Client: A tryptophan, with its broad indole ring, stands out at this site on retinol binding protein 7, among strands and lysine-rich loops. My binder is a nanobody, numbered sequentially rather than by an antibody scheme.

The target is: MAKLMKPQKVIQQNGDVFTIRTISSLRNYAIEFTVGKEFDEETKGVDNQKLKSLVTWDNGRLVCVQIGEKKNRGWVHWLEGDDLHLELTCEDQICKQVFKKVQETS

The starting nanobody is: QVQLVESGGGLVQPGGSLRLSCAASGSIASISVMGWYRQAPGKQRELVAHILSTGSTFYADSVKGRFTISRDNAKNTVYLQMNSLKPEDTAVYYCNEYGLDLDDSGNTLKPKYDSWGQGTQVTVSS

Folding the sequences together gives this model.
Amino acid sequence: MAKLMKPQKVIQQNGDVFTIRTISSLRNYAIEFTVGKEFDEETKGVDNQKLKSLVTWDNGRLVCVQIGEKKNRGWVHWLEGDDLHLELTCEDQICKQVFKKVQETS
Amino acid sequence: QVQLVESGGGLVQPGGSLRLSCAASGSIASISVMGWYRQAPGKQRELVAHILSTGSTFYADSVKGRFTISRDNAKNTVYLQMNSLKPEDTAVYYCNEYGLDLDDSGNTLKPKYDSWGQGTQVTVSS
Repeated sequence: MAKLMKPQKVIQQNGDVFTIRTISSLRNYAIEFTVGKEFDEETKGVDNQKLKSLVTWDNGRLVCVQIGEKKNRGWVHWLEGDDLHLELTCEDQICKQVFKKVQETS
Repeated sequence: QVQLVESGGGLVQPGGSLRLSCAASGSIASISVMGWYRQAPGKQRELVAHILSTGSTFYADSVKGRFTISRDNAKNTVYLQMNSLKPEDTAVYYCNEYGLDLDDSGNTLKPKYDSWGQGTQVTVSS
């Protein structure tokens, strides 16, 4: 049976410009965007959908609406202390994830 | 609560053009997506095009380059310009609007509504 590995998420922010990378043993996925500016996105290796995406700030949350073949697609990222929360929505599915801050061991 | 009224369907020869209109009333979401779906006899309803309230558009591969979706936010009306029509475009075309909003917790992006029109027939036949 193949071992499932928990993904790591790397977020870089410079003003309104973000890079979000999701890194796992199965695949890497990355997006770059400016808040308030739409961008093209393709979910290669996930569900292989072409999207027009827009990220905005809402009440301290980073909110993305994704327009493509599937309805009600988007996500919300937010912080609670050192924990990064992510909630993904697509059609009737909701996926909740929490990422713990990785401590440096050296 | 959201009501959608479609118009503009009809019979056209291959290579012809039609323009569909859909007027919406009662929209209450801060983020809304309007669009067109179609359903041919014996087939599943499929997406044709979406347009976000900010003007961003998405097209199904089968119509890209031939169809153009546009939106008049002041009238809350969406249009579908269909050019170079083919027999395989024959279907009932449905207008759709769905609104997304954060739930009471502020953490979940949920559909607030998902409304459909009654449909308008487009027939492409020689």

Consultant: Every structure and binding effect here comes from computation, not experiment. Each variant is built on and compared with the best design so far, the reference. For now that is your starting nanobody, which has no reliably predicted pose.

Client: Then binder Y98, in CDR3, has no known partners. Would Y98N be predicted to hold the target more firmly?

Consultant: No, less firmly. The small amide leaves the pose unresolved, so contacts cannot explain the drop.

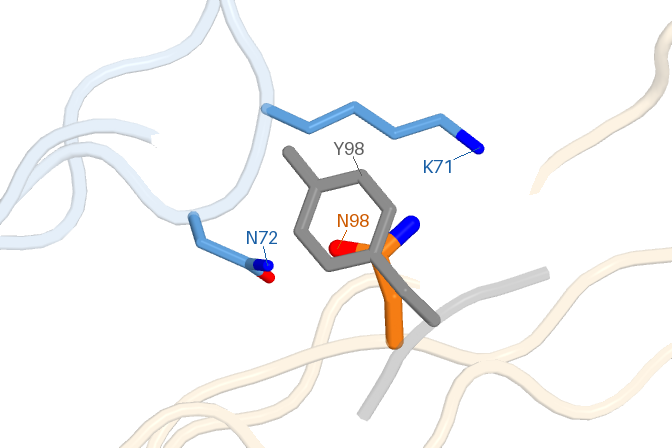
Binder Y98N near target K71 and N72, with the old side chain gray, the new one orange and target residues blue. Here and below, any dashes link polar atoms that lie close in one sampled model; some don't hold up in repeat predictions, and the text doesn't count them.

Client: Does L52D+Y98F, changing CDR2 and CDR3 residues with no established contacts, make a better or worse binder?

Consultant: A worse one, by prediction. One mutation adds charge and the other removes a hydroxyl, but the placement stays uncertain and their effects cannot be separated.

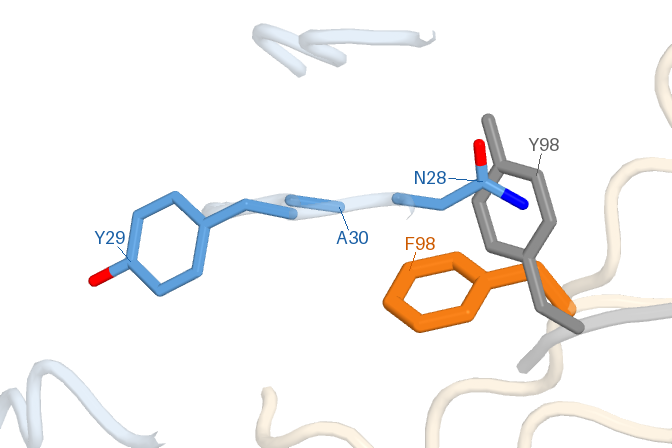
Binder Y98F near target N28, Y29 and A30, with the old binder laid onto the new pose.

Client: I31, in CDR1, is equally unplaced. Is predicted binding up, down or flat after I31T+Y98R?

Consultant: Down. Both side chains become more polar, and no dependable interface emerges to show why that fares poorly.

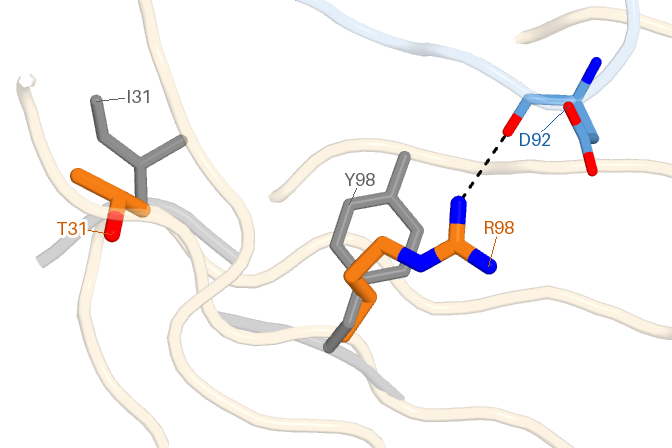
Binder I31T+Y98R near target D92, with the old binder laid onto the new pose.

Client: With Y98L+L102F, two CDR3 residues without known partners change. Is a firmer hold expected?

Consultant: No, a weaker one. In effect, an aromatic ring moves along the loop, and the model still cannot settle on a pose.

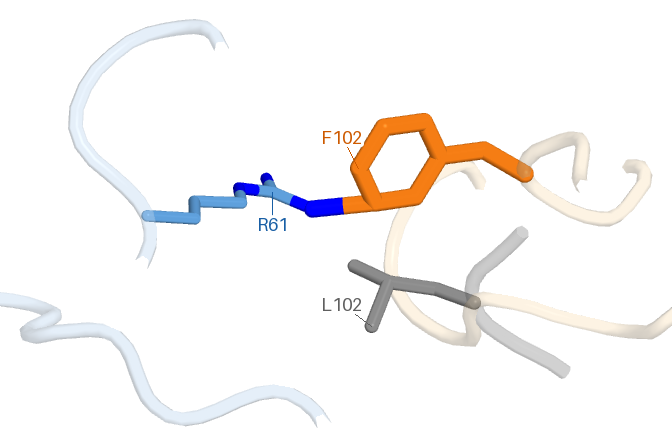
Binder L102F near target R61, with the old binder laid onto the new pose.

Client: How would you assess F58Q+Y98H? Neither F58, in CDR2, nor Y98 has a defined contact.

Consultant: As a worse binder in the model. Two large rings give way to smaller polar groups, again without a trustworthy pose. The starting sequence remains the reference.

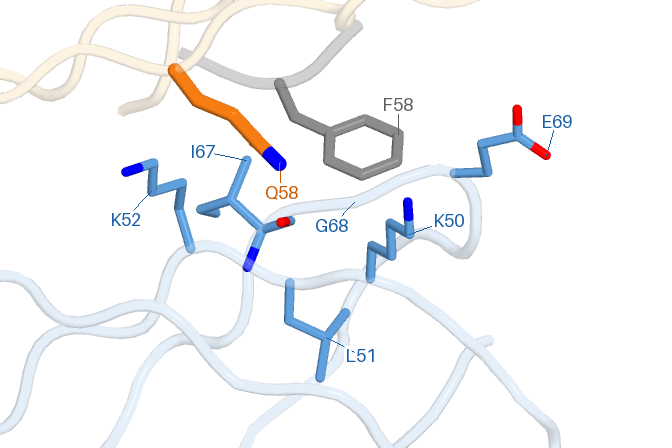
Binder F58Q near target K50, L51, K52, I67, G68 and E69.

Client: T54 is another CDR2 residue without known partners. Up, down or flat after T54G?

Consultant: Predicted binding is sharply up. A confident pose appears, with the backbone of binder G54 hydrogen bonding to target E38. Glycine allows backbone angles that branched threonine resists, so it may let CDR2 turn toward that carboxylate. This becomes the reference.

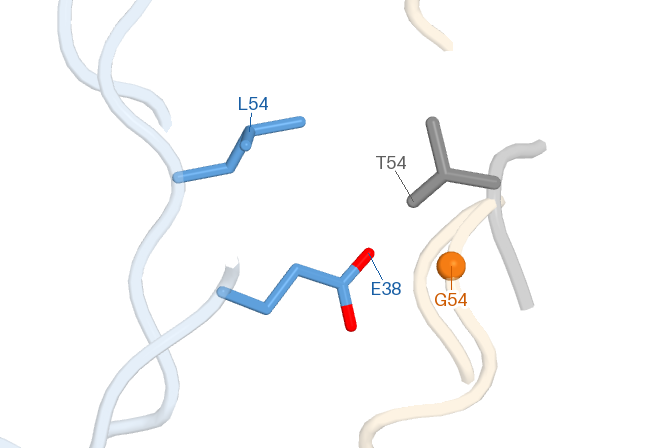
Binder T54G with target E38 and L54.

Client: In that pose, binder N96 in CDR3 hydrogen bonds to target K71. Would N96Q be expected to grip more firmly?

Consultant: No, far less firmly, and the pose becomes unreliable. Glutamine keeps the amide but adds a methylene, which suggests that reaching this lysine depends on exact length.

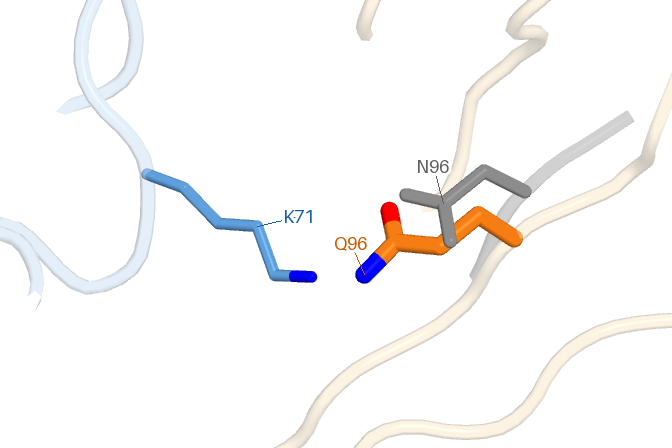
Binder N96Q with target K71.

Client: Also in CDR3, L100 lies against target V65 and N72, while N107 hydrogen bonds to target R61 and rests on the tryptophan W78. Better or worse with L100F+N107F?

Consultant: Worse, as modelled. Binder F100 keeps the leucine's partners, and F107 still meets W78 but cannot make the bond to R61. Binder L102 also leaves target V76. The missing bond is a plausible cause, though the two mutations are not tested apart.

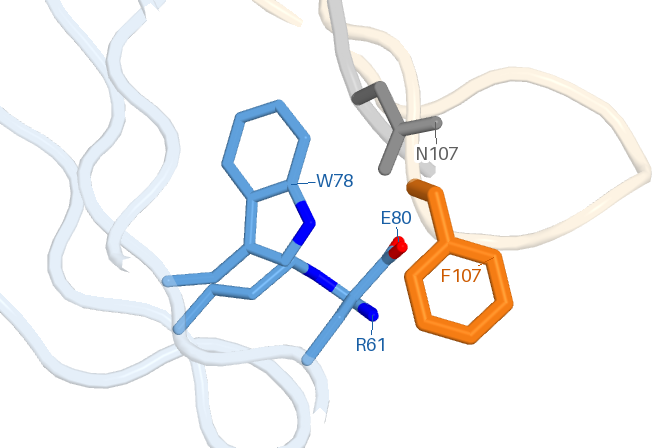
Binder N107F with target R61, W78 and E80.

Client: Binder Y98 now leans on target K71, and the backbone of G106 in CDR3 bonds to target R61. Which way does Y98H+G106D move the prediction?

Consultant: Far down, with no dependable pose left. Histidine offers the lysine a smaller ring, and aspartate may restrict a turn that needs glycine. Either or both could be responsible.

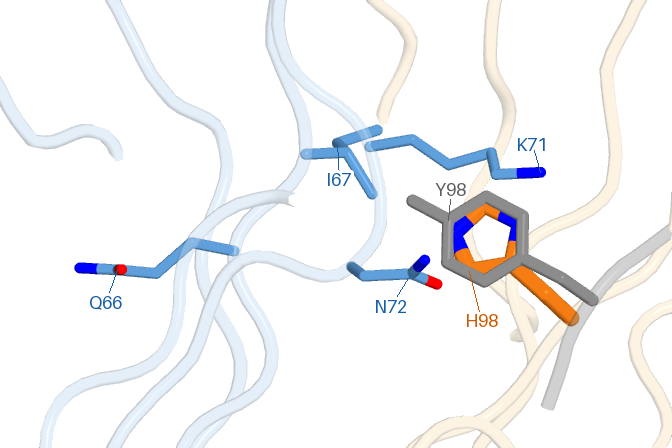
Binder Y98H with target Q66, I67, K71 and N72.

Client: Would Y98F alone, at that same contact with target K71, tighten the predicted hold?

Consultant: No, it weakens it greatly, and the pose is again uncertain. Only the hydroxyl is gone, so a ring alone seems insufficient. The tyrosine shows no hydrogen bond to the target in the reference, however, so the contacts leave the hydroxyl's role unexplained.

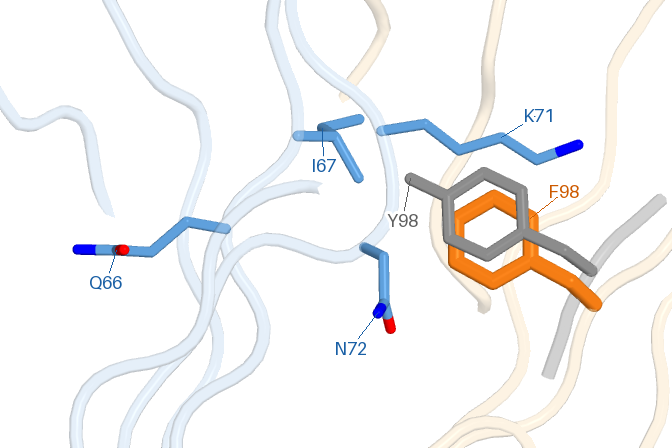
Binder Y98F with target Q66, I67, K71 and N72.

Client: Back to binder N107, with its bond to target R61 and contact with W78. Does N107D make a better or worse binder?

Consultant: A worse one, computationally. You might expect a salt bridge to R61, but the aspartate loses both contacts and sits near target E80, a like charge. Binder L102 leaves target D58 and V63, and binder T108 loses its bond to target E87. Binder I31 gains contact with target L54, and binder L109 with target W75 and V76, apparently without compensating. A neutral amide probably suits this spot between opposite charges.

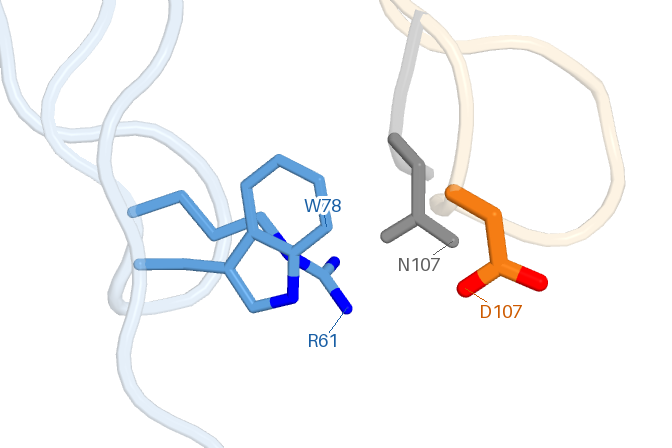
Binder N107D with target R61 and W78.

Client: Binder L100 touches target V65 and N72, while S105, also in CDR3, has no consistent partner. Up, down or flat after L100Y+S105G?

Consultant: Up, in the prediction. Binder Y100 stays on V65 and adds a hydrogen bond to N72, while G105 has no regular contact. Elsewhere, binder I31 reaches target L54, the binder's T57 backbone bonds to target K52, and binder D101 moves away from the like-charged target D58. Binder L102 loses target V76, and G106 its bond to R61. Tyrosine plausibly suits a partly greasy, partly polar patch, but glycine may help by loosening the loop. Both carry forward in the new reference.

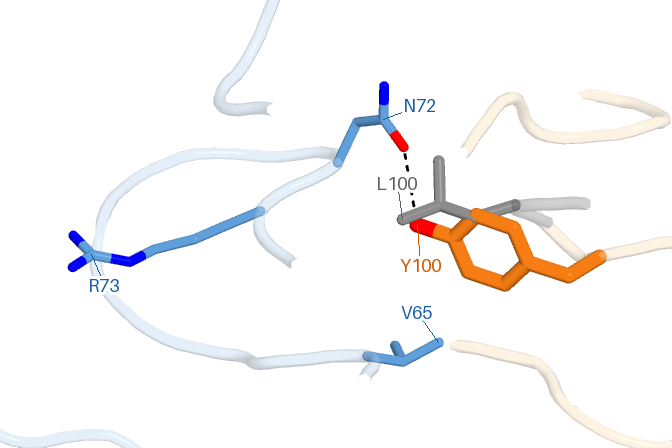
Binder L100Y with target V65, N72 and R73.

Client: Binder F58 spreads over target I67, G68 and E69. Would F58N be expected to hold on more firmly?

Consultant: No, much less firmly. The asparagine gives up all three and touches target K52 instead. The binder's framework Y37 loses target K71, and its CDR2 H50 loses a bond to the target's G68 backbone. The broad ring probably seats this whole side of the nanobody.

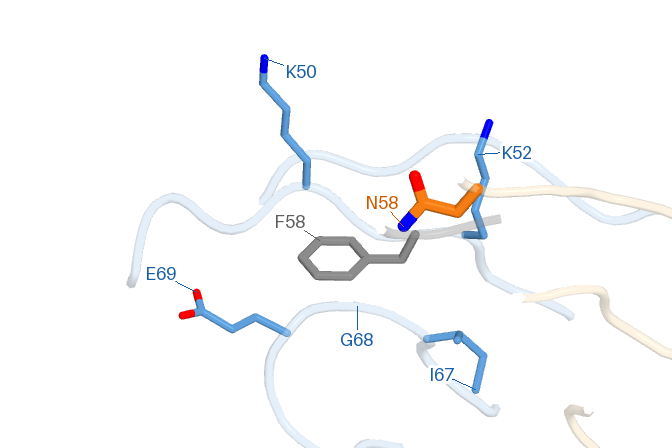
Binder F58N with target K50, K52, I67, G68 and E69.

Client: Its neighbor T57 bonds to target K52 through the backbone. Is T57A better or worse?

Consultant: Better, according to the model. The alanine only grazes target K52 and I67, and that bond goes, while binder G106 regains its backbone bond to target R61. A smaller side chain may let the nanobody settle differently, but the local contacts do not explain the gain. T57A joins the reference.

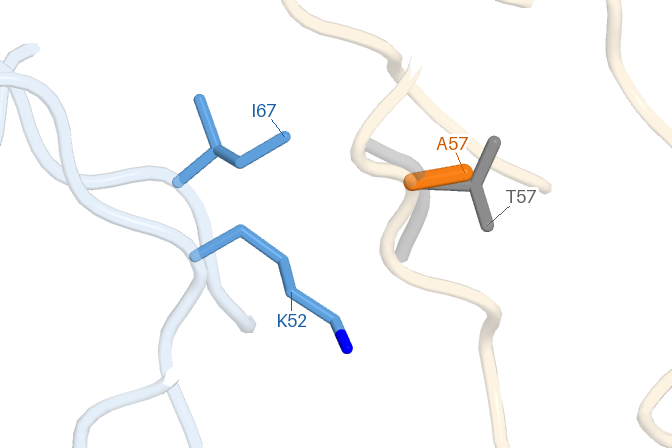
Binder T57A with target K52 and I67.

Client: Binder Y100 rests on target V65 and bonds to N72, which K110 in CDR3 only brushes. Where does predicted binding go after Y100K+K110Y?

Consultant: Down. Binder K100 lies along target V63, V65 and G74 and bonds to T89. Binder Y110 covers target V76, E87 and T89, and binder Y98 picks up target N72, bonding to its backbone. But binder G105 and N107 lose bonds they make to target R61 in the reference, and T108 loses its bond to target E87. The new contacts seem to cost the loop its polar anchors, though neither mutation can be singled out.

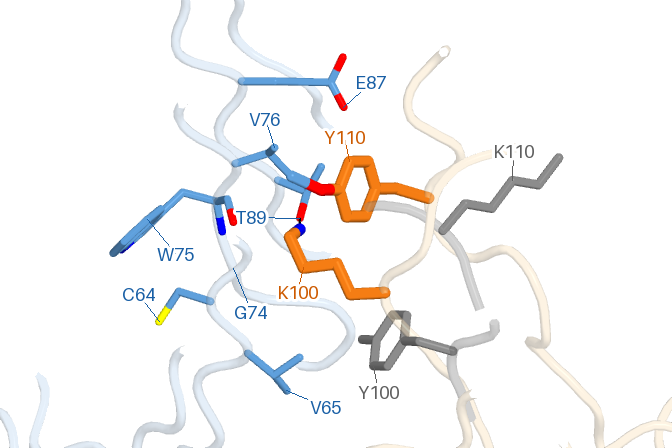
Binder Y100K+K110Y with target C64, V65, G74, W75, V76, E87 and T89.

Client: Binder L52 nestles among target E38, K52, S53 and I67. Would L52K give a firmer predicted hold?

Consultant: No, a far weaker one, with no credible pose. Although lysine could pair with E38, it would probably bury a charge beside the target's own K52 and spoil the fit against I67.

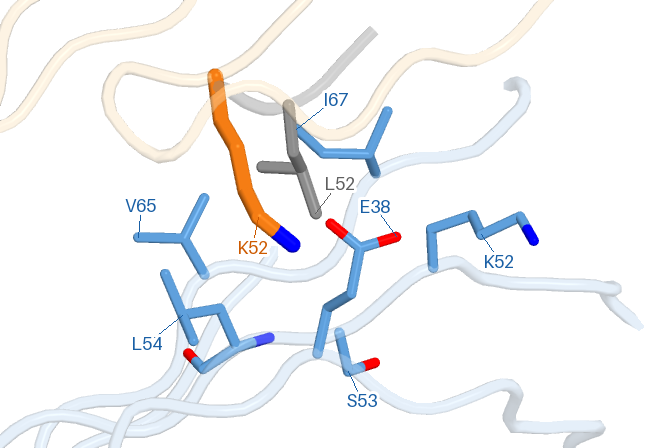
Binder L52K with target E38, K52, S53, L54, V65 and I67.

Client: Which design comes out best overall?

Consultant: The one carrying T54G+T57A+L100Y+S105G, which has a confident modelled interface and is predicted to bind far better than the start.

Its sequence is: QVQLVESGGGLVQPGGSLRLSCAASGSIASISVMGWYRQAPGKQRELVAHILSGGSAFYADSVKGRFTISRDNAKNTVYLQMNSLKPEDTAVYYCNEYGYDLDDGGNTLKPKYDSWGQGTQVTVSS

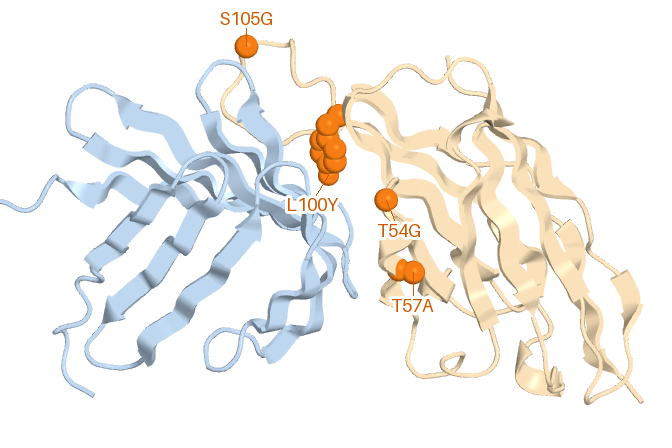
The final complex, with the target pale blue, the binder pale orange and side chains that differ from the start as orange spheres.

Client: So what does this target want from a binder?

Consultant: In CDR2, the predictions favor glycine at binder position 54, in a turn where G54, G55 and S56 all offer backbone hydrogen bonds to target E38. They favor a small alanine at 57, and hydrophobic side chains around target I67, especially binder L52 and F58.

Target K71 is held by binder Y37, N96 and Y98, plus a salt bridge from D114. The modelled preferences there are narrow: asparagine at 96 and tyrosine at 98. Further along CDR3, they favor tyrosine at 100, bridging target V65 and N72, together with glycine at 105. The backbones of binder G105 and G106 and the neutral N107 engage target R61, with N107 also resting on W78, while binder T108 bonds to target E87.

The predictions argue against charge at binder 52 or 107, a small polar residue at 58, and even conservative swaps at 96 or 98. They also discourage adding contacts at the expense of the hydrogen bonds to target R61 and E87.